# Mutating a minibinder against a DUF2203 protein

The target is a DUF2203 domain-containing protein from unclassified Gemmatimonadota.

Target sequence: MSEAAPDIKLFTVEKANRALPLVRRIVDDIVAEHPHWKDLVARYELAAAGARPEWGESPEMARLRQEIDAAAERINGYVKELQSVGCQLKGFEQGLVDFYGMYEGRLVFLCWQRGEGAVTHWHDLDAGFTGRREITPEFAAAESEEAAR

Starting binder: ETLNELLEEVFEAFAERERNGSGGVVDEFLAVALRLFLMGLRSRSLEMAMILGRHAKRTIELAIDAAEEENEEAEELEEEVEEFLEELRERSR

A model of the two together, with the target as the first chain:
Amino acid sequence: MSEAAPDIKLFTVEKANRALPLVRRIVDDIVAEHPHWKDLVARYELAAAGARPEWGESPEMARLRQEIDAAAERINGYVKELQSVGCQLKGFEQGLVDFYGMYEGRLVFLCWQRGEGAVTHWHDLDAGFTGRREITPEFAAAESEEAAR
Amino acid sequence: ETLNELLEEVFEAFAERERNGSGGVVDEFLAVALRLFLMGLRSRSLEMAMILGRHAKRTIELAIDAAEEENEEAEELEEEVEEFLEELRERSR
């Protein structure tokens, strides 16, 4: 009872592709929000640099801070949605998403990048995006049945 | 100072993960938190330093919440921000 490890949801290529319409929508929301969030932070930095110490936070700065907080909360909410689907966002700017899969008895990542029409690549857990390889018919034939669950 | 060592460790960890294509949401939250914290450390206004420190802390809390596993950099940065905020509270008295 004391050992409550997070469950890893395993995907096959087919299962990952079935999840993709939802995942894409969530990732689109994150990618849209991210540059807005960073712009707000930059604007806050500029406002703070121009402020006199004795003035404290101006009404404009306070408004920017509230917007920064709201944007960050929205992004975190979207991240939580991806986690509940069972996948991970690995790169904001590139829109990289990984699903846990099983290939030849070992854990791998099924990899999707925003803009791709389907999950078409995979990589070993330690290889990252730069080590991704195309999913071949041989890959699909060698997927573990446990990944389907 | 251990703060400088922490900042170098955090930057190196981010750089390594970016090179490997394994950076993620946690790193993005921590990067913003670090920017806010550094602004607070450099602020000449006690009020502004407090606001920036609290904002950094909140952002780190989001990073920790977003992490699926314990994240050492996030935990260490949170401790440094907490110490900073405590020092500011002492000076406000």

All structures and outcomes here are computed predictions, untested by experiment.

## Round 1: R44F

The R44F mutation sharply decreases the binder's predicted affinity. In the parent (the best design so far), loop residue R44 rests against the target's P53. Aromatic rings often stack well with proline, yet this variant cannot be placed reliably on the target. Arginine's flexibility or charge may matter here.

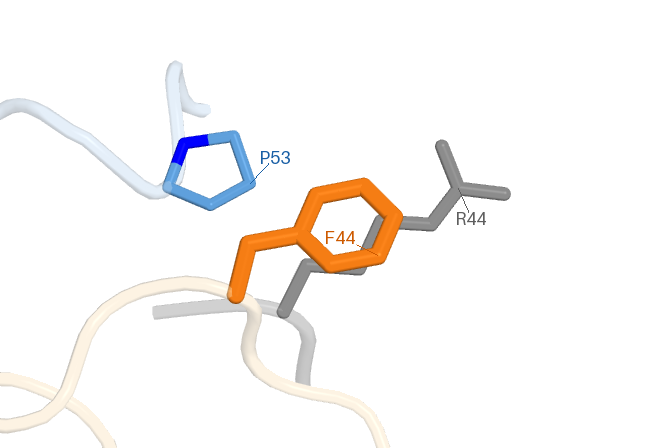
R44F near target P53, with the old side chain gray, the new one orange and target residues blue. Only one of the repeated predictions is pictured each time, with dashes for its possible hydrogen bonds; a bond that most other predictions lack is treated as absent in the text.

## Round 2: G24W and S45V

With G24W and S45V, the binder is expected to bind far worse. Both sit in loops: G24 makes a backbone hydrogen bond with target K90, and S45 hydrogen-bonds to the backbone of target P53. Tryptophan adds bulk and valine lacks serine's hydroxyl, so either could explain why no convincing complex forms.

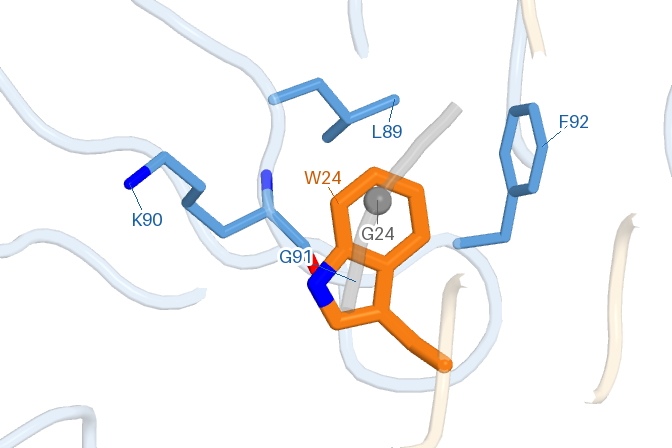
G24W beside target L89, K90, G91 and F92, with the variant laid onto the parent's pose.

## Round 3: G24D

G24D proves inconsequential for predicted binding. The backbone hydrogen bond to target K90 gives way to simple contact, while binder D65 settles against target K80. That bond seems dispensable or easily offset, and glycine is not essential here. The parent is kept.

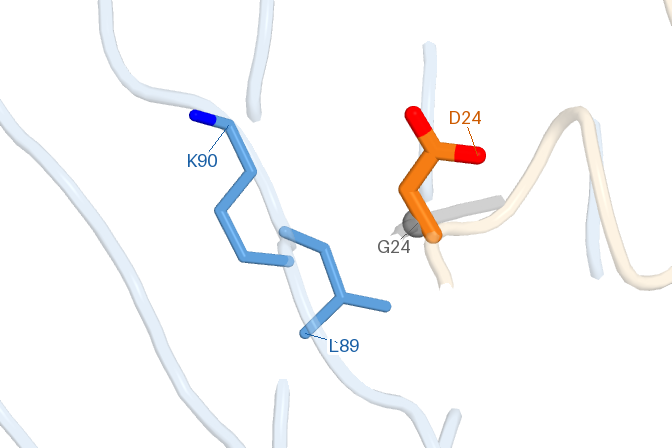
G24D beside target L89 and K90.

## Round 4: R35V

R35V lowers the modelled affinity. R35, on the binder's second helix, forms a salt bridge with target E45. Valine still touches that glutamate but offers no opposite charge, which probably accounts for the decline.

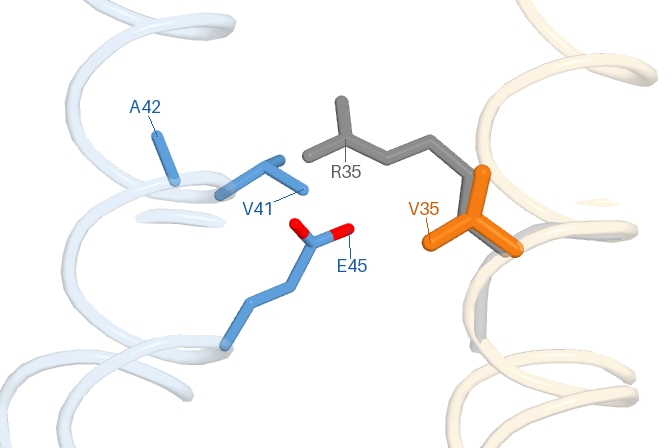
R35V near target V41, A42 and E45.

## Round 5: R35K and A66F

With R35K and A66F in place, the binder is predicted to bind much worse. Lysine keeps the charge that pairs with target E45, but has less reach. A66, on the third helix, hydrogen-bonds through its backbone to target Q83, and phenylalanine could crowd that close approach. The variant has no dependable pose, and the two effects cannot be separated.

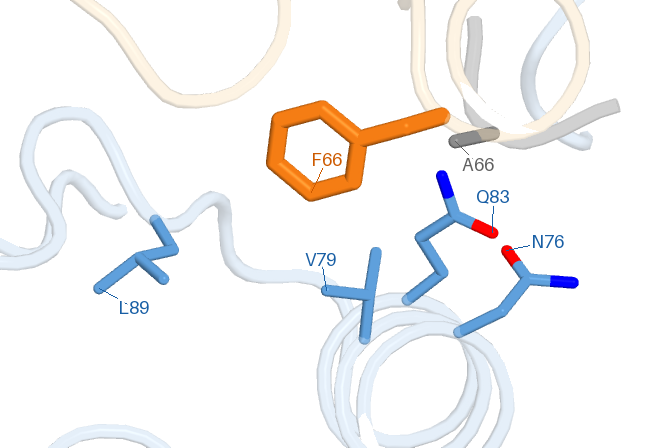
A66F near target N76, V79, Q83 and L89.

## Round 6: V32A

V32A is strongly detrimental to computed binding. In the parent, this second-helix valine leans on target W37. Alanine removes only two methyl groups, yet the complex becomes uncertain, suggesting that the position needs enough hydrophobic bulk to reach the target's ring.

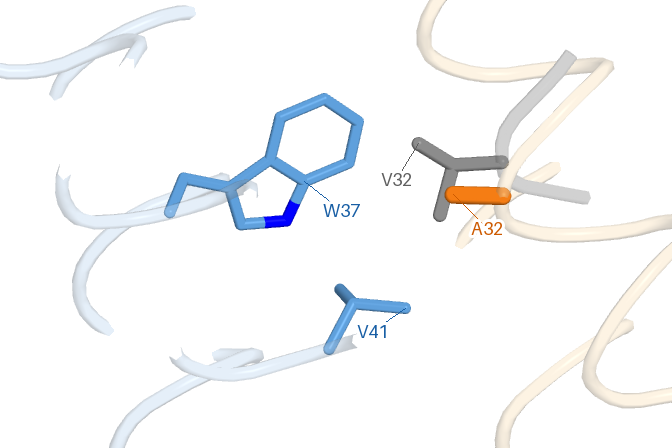
V32A facing target W37 and V41.

## Round 7: M39E and R44L

Together, M39E and R44L greatly reduce predicted affinity, leaving no trustworthy pose. M39, on the second helix, lies against target Y44 and E45, so a glutamate there could be repelled by E45. R44L again puts a hydrophobic residue in place of the arginine beside target P53. Either could be responsible.

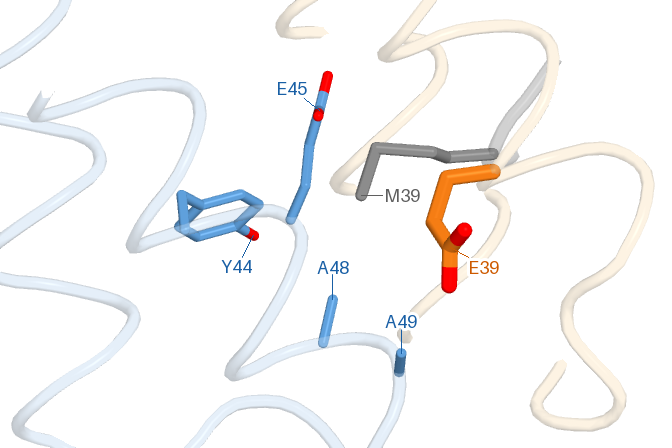
M39E near target Y44, E45, A48 and A49.

## Round 8: R58K

With R58K, the binder is expected to bind better. R58, on the third helix, forms salt bridges with target D69 and E73, whereas lysine keeps only the pairing with D69. A positive charge suits this acidic patch, but the contacts do not explain why lysine is preferred. This variant becomes the parent.

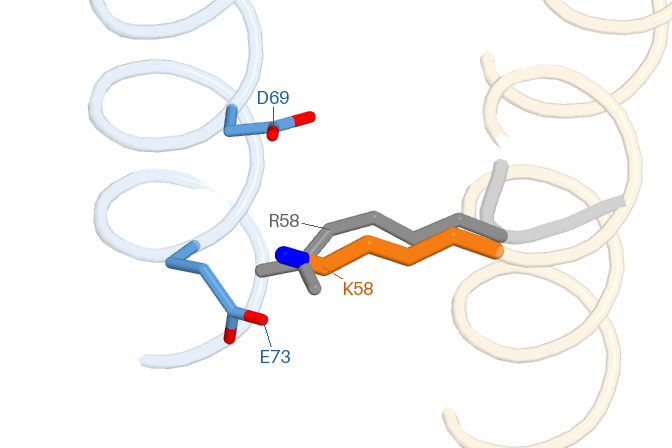
R58K facing target D69 and E73.

## Round 9: E68D

E68D is detrimental to modelled binding. The binder's loop residue E68 lies along target Q83, and the shorter aspartate trades that contact for a hydrogen bond to the same residue. The new bond may not repay the lost packing, since exposed polar groups already bond well with water.

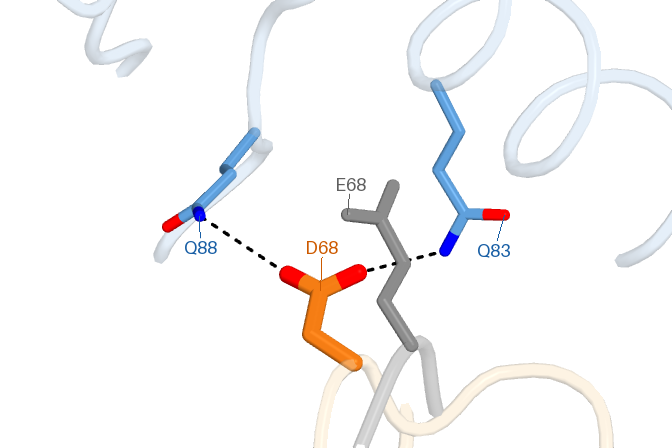
E68D near target Q83 and Q88.

## Round 10: F29W

F29W causes a steep fall in predicted affinity. F29, on the second helix, fits against target W37 and N76. Tryptophan is also aromatic, but its larger ring may not fit the space, and the binder no longer docks convincingly.

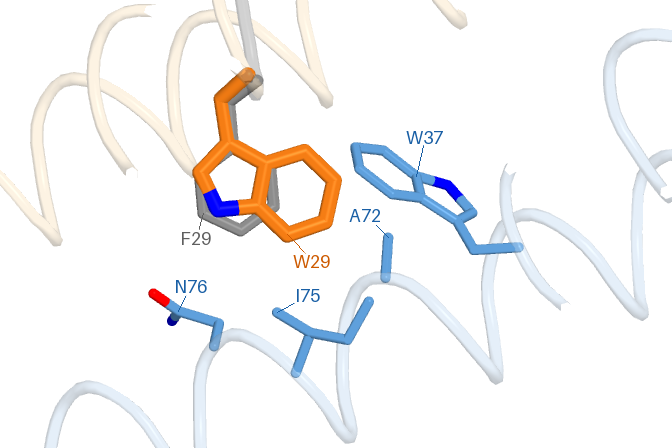
F29W among target W37, A72, I75 and N76, with the variant laid onto the parent's pose.

## Round 11: M48V

With M48V, the binder is predicted to bind worse. Both side chains touch target G56, E57 and M61 from the third helix, but farther along it, binder D65 loses its hydrogen bond to target N76. Short, branched valine is less suited to helices and may subtly shift how this one sits.

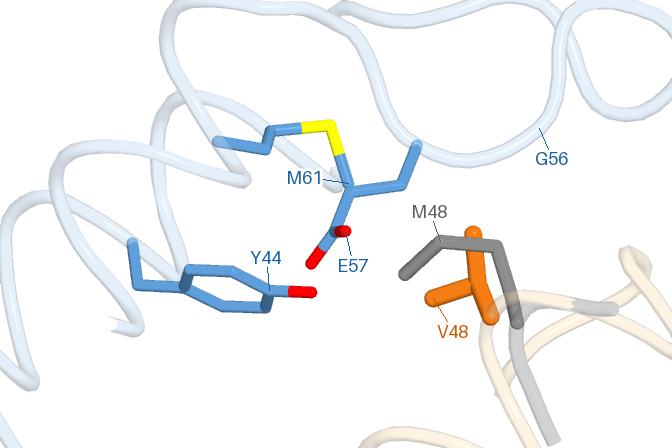
M48V near target Y44, G56, E57 and M61.

## Round 12: D65K

D65K is severely detrimental to predicted binding. The binder's D65, on the third helix, hydrogen-bonds to target N76 and forms a salt bridge with target K80. Reversing the charge likely turns attraction into repulsion, and no reliable pose remains.

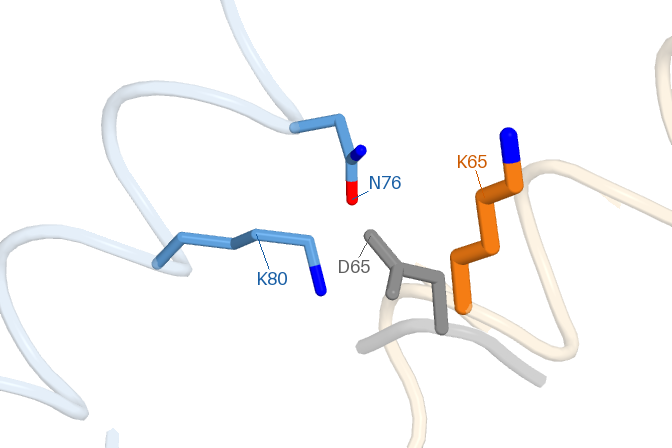
D65K facing target N76 and K80.

## Round 13: K58R and E68D

Combining K58R and E68D markedly decreases computed affinity. The restored arginine keeps the salt bridge to target D69 but loses lysine's close packing there. Binder D68 hydrogen-bonds to target Q83 and Q88, and binder V32 gains contact with target V41. Despite these additions, the decline agrees with rounds 8 and 9, which favor K58 and E68 individually.

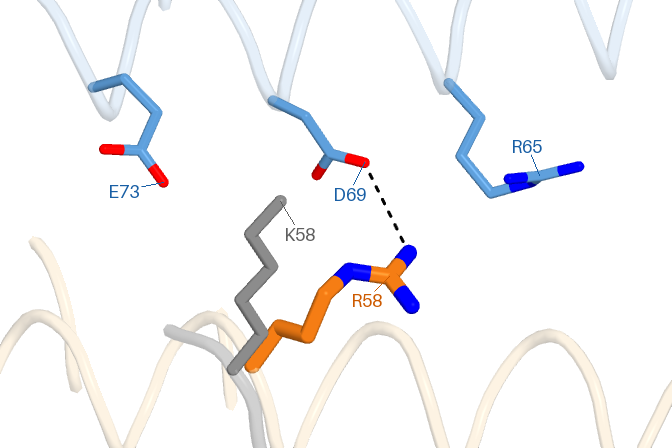
K58R near target R65, D69 and E73.

## Round 14: V32W and E69M

With V32W and E69M, the binder is expected to bind better. Where valine touches only target W37, tryptophan also reaches target V41, Y44, E45 and I68, covering a largely hydrophobic surface. Binder V25, E28 and R35 gain contact with target I75, W37 and E45, respectively. Meanwhile, binder F29 loses target N76, and binder M39 loosens from target Y44 and E45.

Binder position 69, in a loop, makes no lasting target contact before or after. W32 is thus the likelier cause, though neither mutation is tested alone. Both join K58 in the new parent.

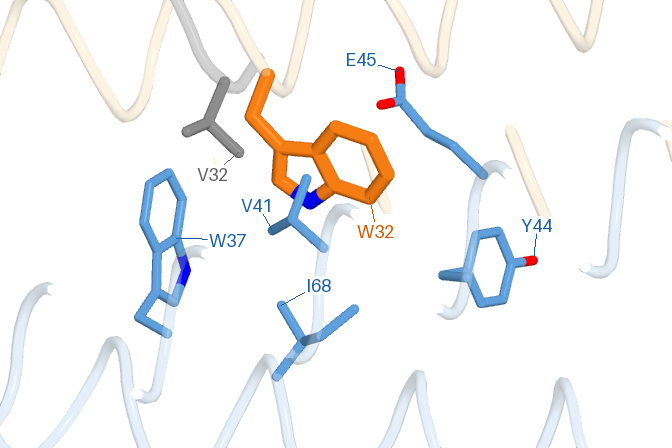
V32W among target W37, V41, Y44, E45 and I68.

## Round 15: M39R

M39R is detrimental to modelled binding. In this parent, M39 only grazes target Y44 and A48. Arginine reaches target P53 and M61 and hydrogen-bonds to the backbone of target G56. However, binder V25 loses target I75 and V79, and W32 loses target E45. The new contacts seem to come at the cost of packing elsewhere along the second helix.

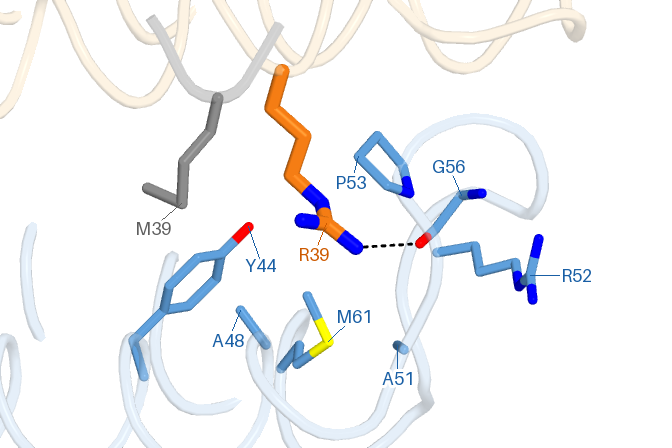
M39R near target Y44, A48, P53, G56 and M61.

## Round 16: F37A and H55L

F37A with H55L greatly weakens predicted affinity. Binder H55, on the third helix, lies against target R65 and hydrogen-bonds to target D69, which leucine's side chain cannot do. Binder F37, on the second helix, has no consistent target contact but might support the binder's own fold. Either loss could explain the lack of a credible complex.

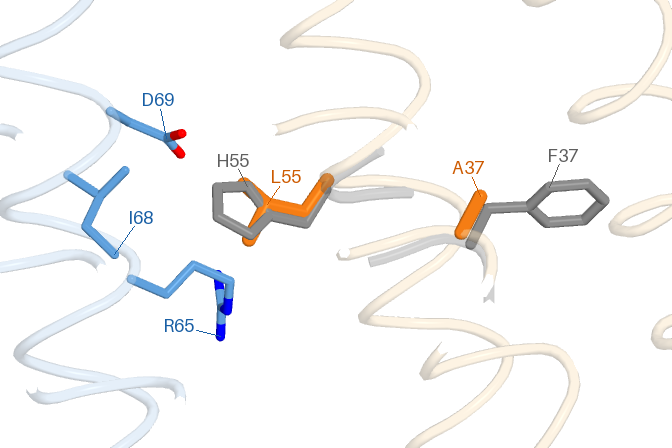
H55L and F37A, with target R65, I68 and D69 drawn and the variant laid onto the parent's pose.

## Round 17: V25Y and E68N

With V25Y and E68N, the binder is predicted to bind worse. In the parent, second-helix V25 nestles among target I75, V79 and F92, while binder E68 touches target Q83 and hydrogen-bonds to Q88. The variant adopts a different pose, with Y25 against target K90 and N68 against target F109. Tyrosine may be too large for the original pocket, but asparagine could also contribute.

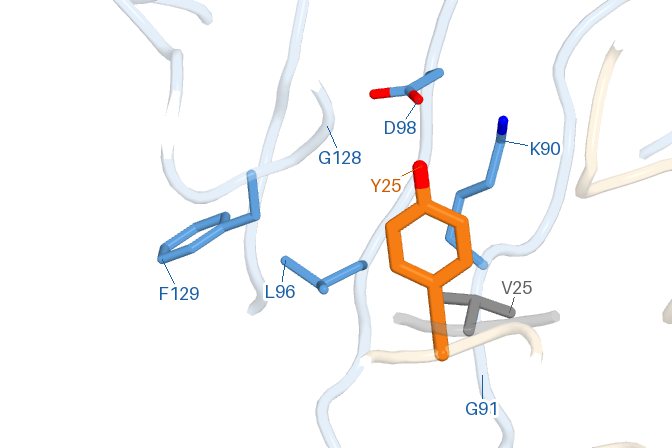
V25Y near target K90, G91, L96, D98, G128 and F129, with the old binder laid onto the new pose.

## The final design

The best design is the round 14 variant, carrying V32W, R58K and E69M. It is predicted to bind far better than the starting binder, with a confidently modelled interface.

Final binder: ETLNELLEEVFEAFAERERNGSGGVVDEFLAWALRLFLMGLRSRSLEMAMILGRHAKKTIELAIDAAEMENEEAEELEEEVEEFLEELRERSR

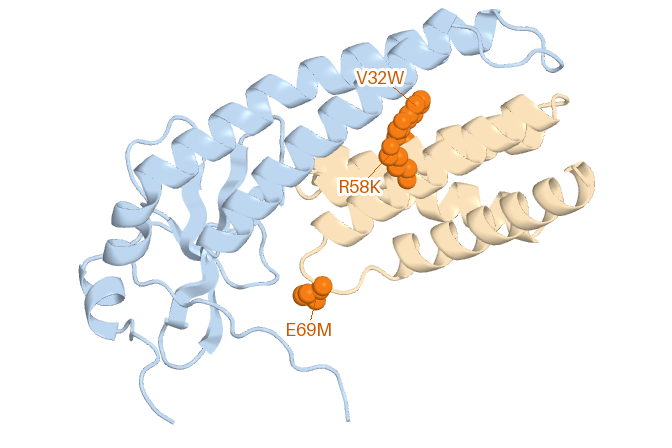
The final complex, with the target pale blue, the binder pale orange and the mutated side chains as orange spheres.

## What this target wants from a binder

The predictions favor well-fitted hydrophobic side chains on the binder's second helix. Position 32 appears to want bulk, with tryptophan covering target W37, V41, Y44 and I68. Position 29 prefers phenylalanine to tryptophan, and valine at 25 fits against target I75, V79 and F92. On the third helix, methionine does better than valine at 48.

They also favor complementary charges: binder R35 with target E45, binder K58 with target D69, and binder D65 with target K80. Binder R44 beside target P53 and binder E68 beside target Q83 are worth keeping. So is binder H55, which bonds to target D69, although it is never mutated alone.

The changes to avoid are shrinking binder position 32, enlarging 29, reversing the charge at 65, shortening 68, and putting valine at 35, arginine at 39 or phenylalanine at 44. An added hydrogen bond or salt bridge does not guarantee better predicted binding, so check what each mutation disturbs elsewhere.